# Editing a nanobody against Activator of photopigment and puc expression

The surface this nanobody covers is made of two helical stretches and an adjoining loop, where leucines, methionines and alanines lie among polar and charged side chains. It belongs to Activator of photopigment and puc expression from Hyphomicrobiales, and the sequence here may be one domain of that protein. Every structure and binding outcome below comes from computation, with nothing measured.

Target: MYRLFYMSTARRDLEKAEVNRMLAAAALKNSLMGITGAIGYDGERFAQILEGDKNDVTGLMETIRADNRHSGIVIIAEKTVERRIYEGWGMKHMDSLIFDDFESAMADA

Starting nanobody: QVQLVESGGGLVQAEGSLRLSCLVSGDVFRLNLVGWYRQAPGKQREFVARIIGSSGIKYADSVRGRFTISKDNSKKTLYLQMGSLQPEDTAVYYCRLLGFDDYWGQGTQVTVSS

Co-folded model of the target and the binder:
Amino acid sequence: MYRLFYMSTARRDLEKAEVNRMLAAAALKNSLMGITGAIGYDGERFAQILEGDKNDVTGLMETIRADNRHSGIVIIAEKTVERRIYEGWGMKHMDSLIFDDFESAMADA
Amino acid sequence: QVQLVESGGGLVQAEGSLRLSCLVSGDVFRLNLVGWYRQAPGKQREFVARIIGSSGIKYADSVRGRFTISKDNSKKTLYLQMGSLQPEDTAVYYCRLLGFDDYWGQGTQVTVSS
Repeated sequence: MYRLFYMSTARRDLEKAEVNRMLAAAALKNSLMGITGAIGYDGERFAQILEGDKNDVTGLMETIRADNRHSGIVIIAEKTVERRIYEGWGMKHMDSLIFDDFESAMADA
Repeated sequence: QVQLVESGGGLVQAEGSLRLSCLVSGDVFRLNLVGWYRQAPGKQREFVARIIGSSGIKYADSVRGRFTISKDNSKKTLYLQMGSLQPEDTAVYYCRLLGFDDYWGQGTQVTVSS
């Protein structure tokens, strides 16, 4: 099991409806790939944790890097883990971008 | 607008091979989960194989080792190389692209005779 945490800068002109569509599509894709995780968006930045098979997470990150709805992607941490934190979540939405919550998630197992 | 067009189906003898292609219109092919599903007569549509990015490849257990999924981003084309075909592989094969919306092709018939 692989866990990856990244942050990025959102495109300034993203409408709330477009973000909601992105998150719904991501949740479905993640479910079909067996990927779980969480995302935070504060209007300026995305922060996301992804959990799953390393090849699948790596492949998904390729598509995330190519997505023009954000830029300045930085991998904060990545590790091999024994179990998921976000079991049952294709994408858990965080109400605010609280870095300590994501750092705590990366420290688990 | 995204459209998916499958080709390469047909009639083939058992143990034979076929290569399916799916041409994807639009500029979203590289960014999305793409894959193959199939539906045999009287059965539900089932997963065959999918790819995300260059490394996220998965196969159904029933086709592992016999089928190979690949894609060519420059040609916006998804492939399924099918080898060691058996009568149980007979189905309509569908291309799927999951982006903002969920897109399916119209399907291509594969018939494997014994």

Residues are numbered sequentially along each chain, without an antibody numbering scheme. At the start, the binder's CDR2 loop lies mainly against the target helix spanning N55 to A66, CDR3 meets the stretch around L28 and reaches loop residue R69, and CDR1 touches both helices. Each variant is built on the incumbent, the best design so far, and replaces it only if predicted to bind better.

## G to S at position 99

This CDR3 edit is predicted to weaken binding greatly. The binder's G99 only grazes target A25, yet with serine the model cannot place the nanobody reliably. Glycine may allow a backbone shape or close approach that a side chain hinders.

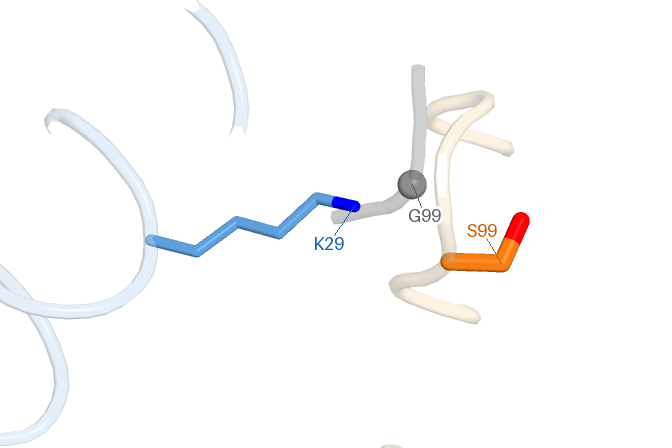
G to S at position 99 near target K29, with the old side chain gray, the new one orange and target residues blue. Throughout, dashed lines are the polar contacts of just the one model drawn; the text follows the consensus of the predictions, so the two can differ.

## L to I at position 98

Isoleucine at this CDR3 position comes out ahead in the prediction and is carried forward. Like leucine, it packs against target L28 and K29, and it also reaches target L32, while the binder's F100 loses target R21 and M22. Branching closer to the backbone may suit this nonpolar patch better.

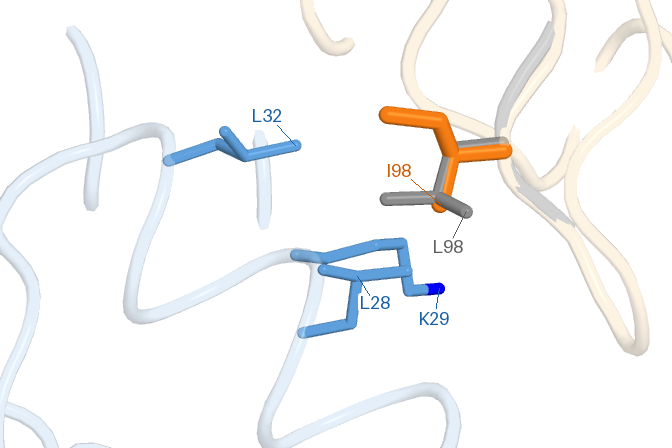
L to I at position 98, with target L28, K29 and L32.

## I to L at position 57 and R to G at position 96

Together, these edits are computed to be strongly unfavorable. In the incumbent, I57 of CDR2 only brushes target D56, and R96 of CDR3 only brushes target L32. The variant has no dependable pose. Either residue might support the shape of its loop, but their effects cannot be separated.

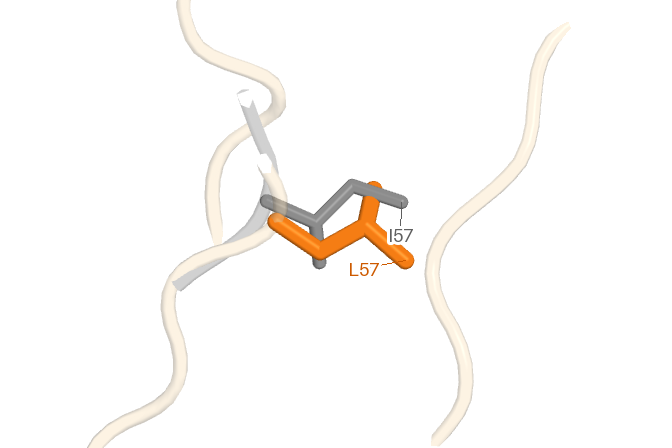
I to L at position 57, overlaid on the earlier design's pose, with no target residue near enough to draw.

## F to D at position 100

This CDR3 edit is predicted to strengthen binding, giving a new incumbent. Phenylalanine, no longer touching target R21 and M22, rests against target R69. Aspartate forms a salt bridge with that arginine, and pairing opposite charges probably serves the site better than an aromatic ring does.

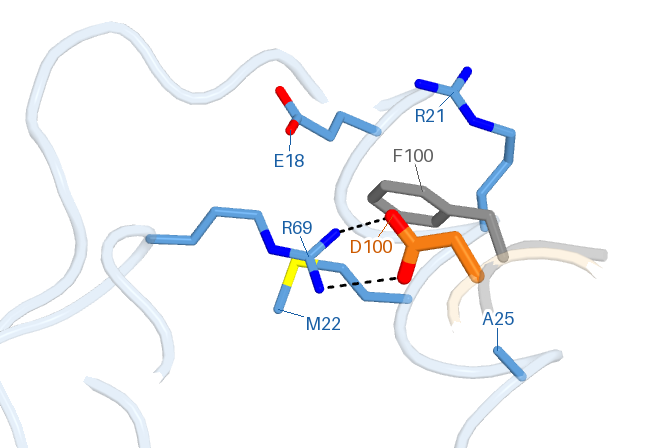
F to D at position 100, with target R21, M22 and R69.

## R to Y at position 50

Predicted binding is essentially unchanged by this CDR2 edit, so arginine stays. Tyrosine keeps the packing on target M33 and replaces the salt bridge to target D56 with a hydrogen bond and packing. The binder's G56 also gains a backbone hydrogen bond to target N55. These gains appear to offset the lost charge pair.

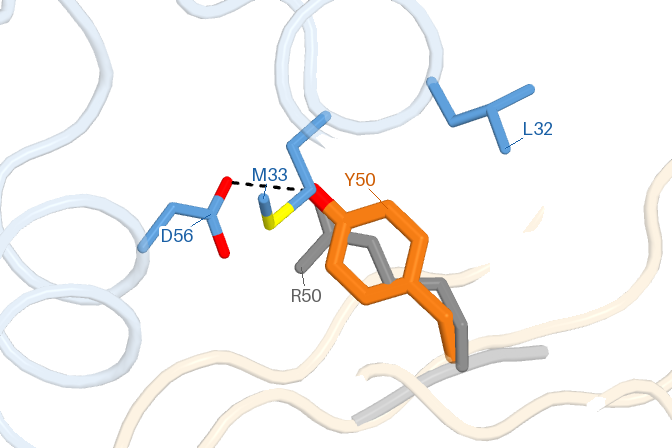
R to Y at position 50, with target L32, M33 and D56.

## S to G at position 55 and D to F at position 100

The pair falls far behind in the prediction. Glycine removes the CDR2 hydroxyl that hydrogen bonds to the backbone of target N55 and G59, while phenylalanine gives up the salt bridge to target R69. No reliable pose emerges, and either loss could contribute.

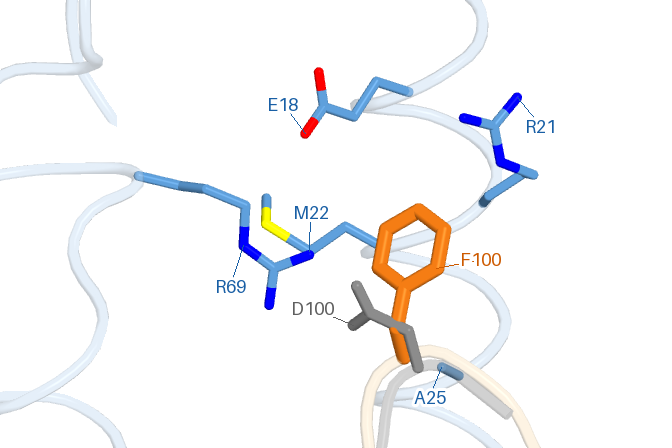
D to F at position 100, with target R21, M22 and R69.

## S to Y at position 55

Tyrosine here is predicted to weaken binding sharply. It packs against target N55, T58 and E62, but its hydroxyl, at the end of a long ring, does not reproduce serine's bonds to the target backbone. Contacts also shift elsewhere: binder L31 loses target A66, binder L33 loses target L32, and binder R50 trades packing on target M33 for a bond to its backbone. The bulk seems to unseat the nanobody.

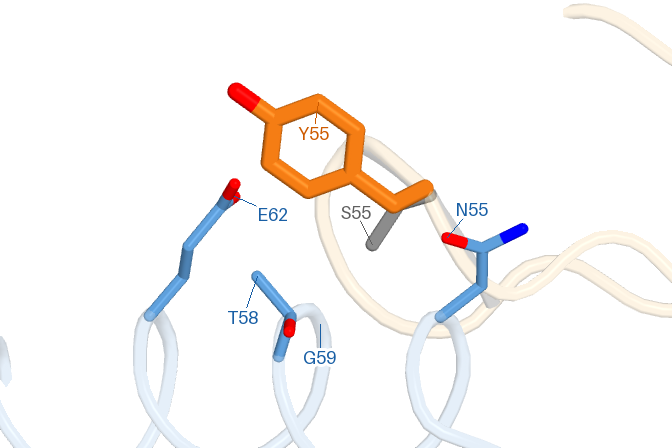
S to Y at position 55, with target N55, T58, G59 and E62.

## S to D at position 54

This CDR2 edit is computed to be highly unfavorable. Serine hydrogen bonds to target E62 through both backbone and side chain. Aspartate keeps the backbone bond but puts a negative charge beside the glutamate. Repulsion is the likely cost, and binder L31, L33 and R50 shift their contacts as in the previous variant.

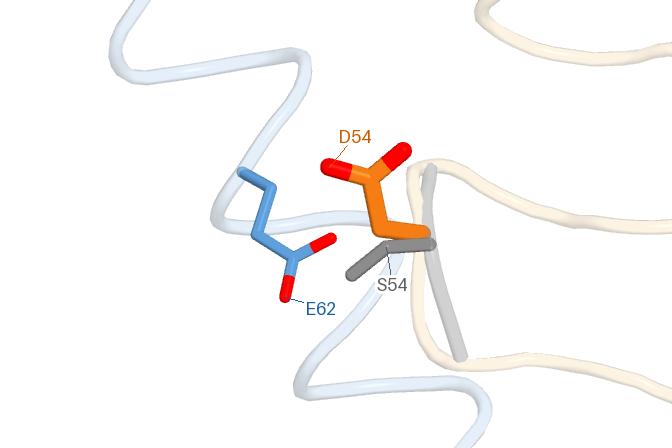
S to D at position 54, with target E62.

## I to R at position 52

Arginine at this CDR2 position comes out level in the prediction and is not kept. Isoleucine packs between the helices, on target M33, G59, L60 and T63. Arginine retains L60 and T63, packs on target K29 and hydrogen bonds to target N30. The binder's R50 gains contacts with target L32 but loses its salt bridge to target D56, and binder I98 loses target L28, so the changes may cancel.

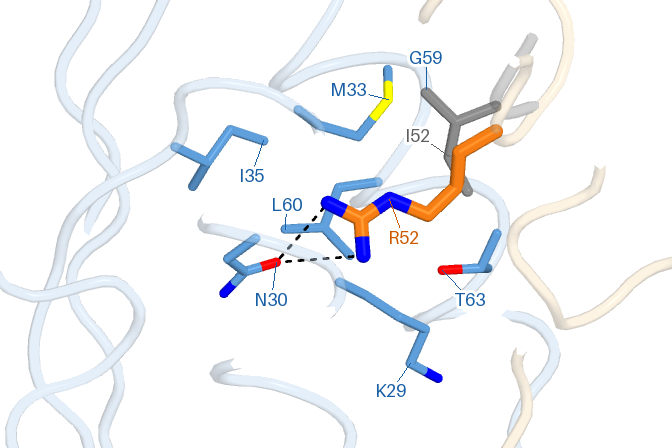
I to R at position 52, with target K29, N30, M33, L60 and T63.

## R to K at position 30 and G to N at position 56

A large weakening of binding is predicted for this combination. The binder's R30, in CDR1, lightly touches target T63 and A66, and its G56, in CDR2, skims target N55 and D56. The variant cannot be placed with confidence. Asparagine might crowd the space glycine leaves, though the lysine could also be responsible.

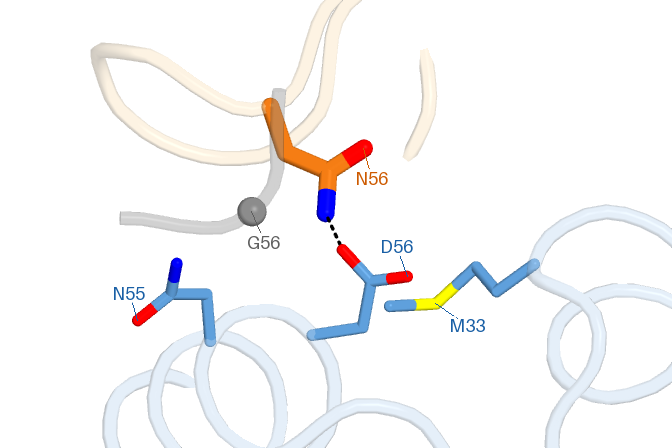
G to N at position 56, with target M33, N55 and D56.

## I to L at position 52

Leucine comes out far behind in the prediction. It touches the same target residues as isoleucine, M33, G59, L60 and T63, and the binder's R50 gains a hydrogen bond to the backbone of target M33. The contacts do not explain the drop.

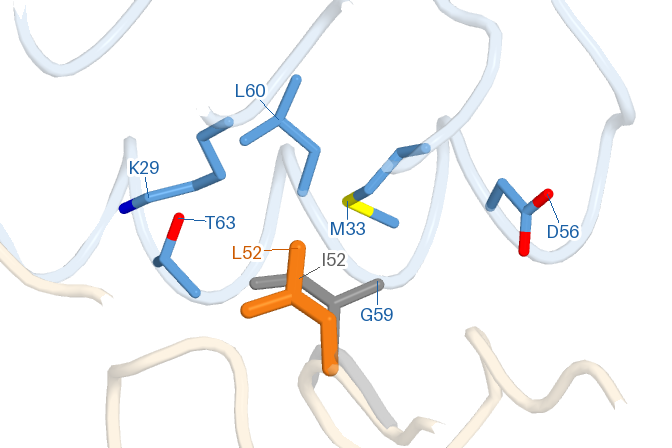
I to L at position 52, with target M33, G59, L60 and T63.

## R to V at position 96 and D to A at position 100

These CDR3 edits are computed to be very unfavorable. Valine replaces an arginine that hardly meets target L32, and alanine cannot form the salt bridge to target R69. No trustworthy pose results. As with the earlier edit at position 96, a second change prevents assigning the loss.

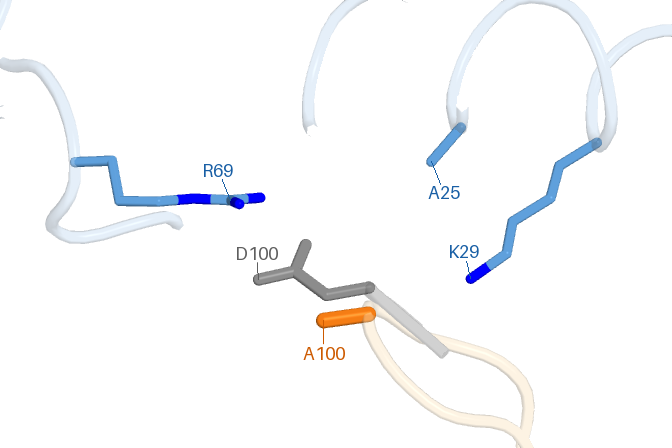
D to A at position 100, with target A25, K29 and R69.

## L to Y at position 33 and I to M at position 98

This variant is predicted to weaken binding severely. In the incumbent, L33 of CDR1 packs on target K29, L32 and M33, beside I98 of CDR3 on target L28 and K29. With both replaced, the pose is uncertain. A larger ring and a longer, flexible chain may fit this shared patch poorly.

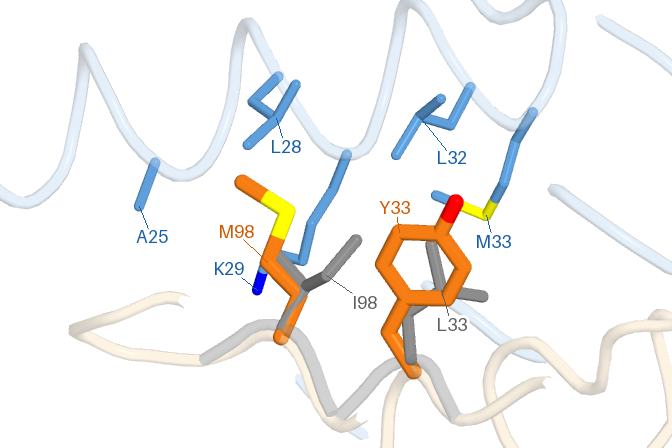
L to Y at position 33 and I to M at position 98, overlaid on the earlier design's pose, with target L28, K29, L32 and M33.

## N to S at position 32 and S to T at position 55

The pair is computed to be favorable, and both edits join the incumbent. In CDR1, N32 has only slight contact with target T63, and serine has no steady target contact. Threonine preserves the hydrogen bonds to the backbone of target N55 and G59 and the packing on N55, while the binder's G56 gains a backbone bond to target N55. The added methyl may steady CDR2, but neither edit can be credited alone.

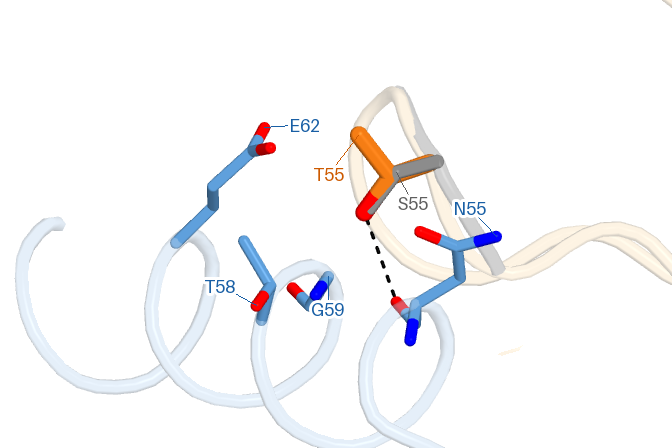
S to T at position 55, with target N55, T58, G59 and E62.

## S to V at position 54

Valine makes no appreciable difference to predicted binding, and serine remains. The backbone bond to target E62 survives, and packing replaces the side-chain hydrogen bond. The hydroxyl thus looks dispensable, which supports charge as the problem with aspartate.

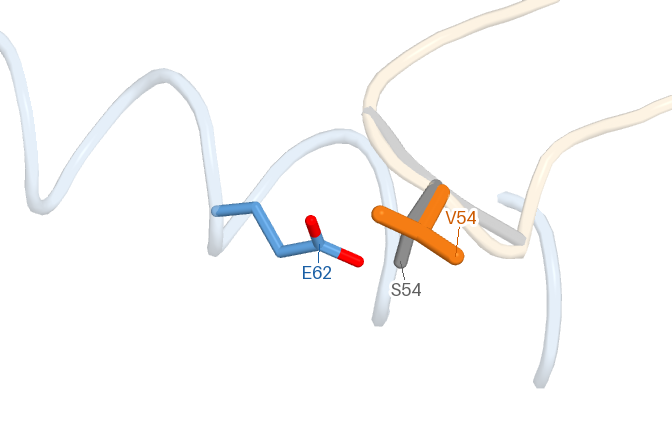
S to V at position 54, with target E62.

## T to I at position 55

Isoleucine comes out behind in the prediction. It packs on target N55 and T58 but has no hydroxyl to bond to the target backbone. Among other shifts, binder L33, R50 and I52 lose packing on target L32, M33 and T63, respectively. As with tyrosine, extra packing apparently cannot replace a short polar side chain.

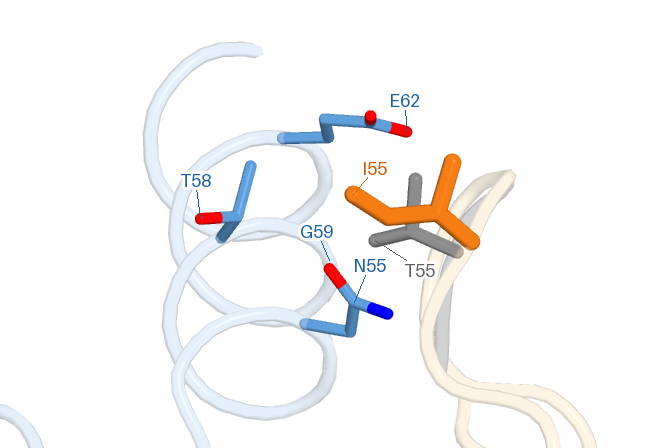
T to I at position 55, with target N55, T58, G59 and E62.

## What the predictions favor on this target

The best design carries N to S at position 32, S to T at position 55, L to I at position 98 and F to D at position 100. It is predicted to bind far more strongly than the start, with a confidently modelled interface.

Final nanobody: QVQLVESGGGLVQAEGSLRLSCLVSGDVFRLSLVGWYRQAPGKQREFVARIIGSTGIKYADSVRGRFTISKDNSKKTLYLQMGSLQPEDTAVYYCRLIGDDDYWGQGTQVTVSS

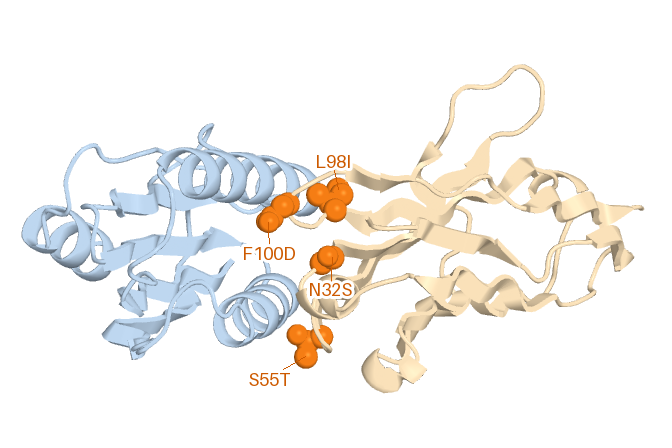
The final complex, with the target pale blue, the binder pale orange and side chains that differ from the start as orange spheres.

The predictions favor aliphatic side chains at binder positions 33, 52 and 98, covering target L28, K29, L32, M33 and L60, with binder L31 on target A66. Shape matters: isoleucine is preferred to leucine at both 52 and 98, although arginine is tolerated at 52.

Around this core, they favor aspartate at binder position 100 for target R69, arginine or tyrosine at 50 for target D56, and threonine or serine at 55 for the backbone of target N55 and G59. Binder position 54 accepts a small neutral residue beside target E62.

They argue against a negative charge at 54, bulk without a well-placed hydroxyl at 55, and serine in place of the binder's G99. Binder R30, G56, I57 and R96 are safest left alone, though the evidence for them comes only from paired edits.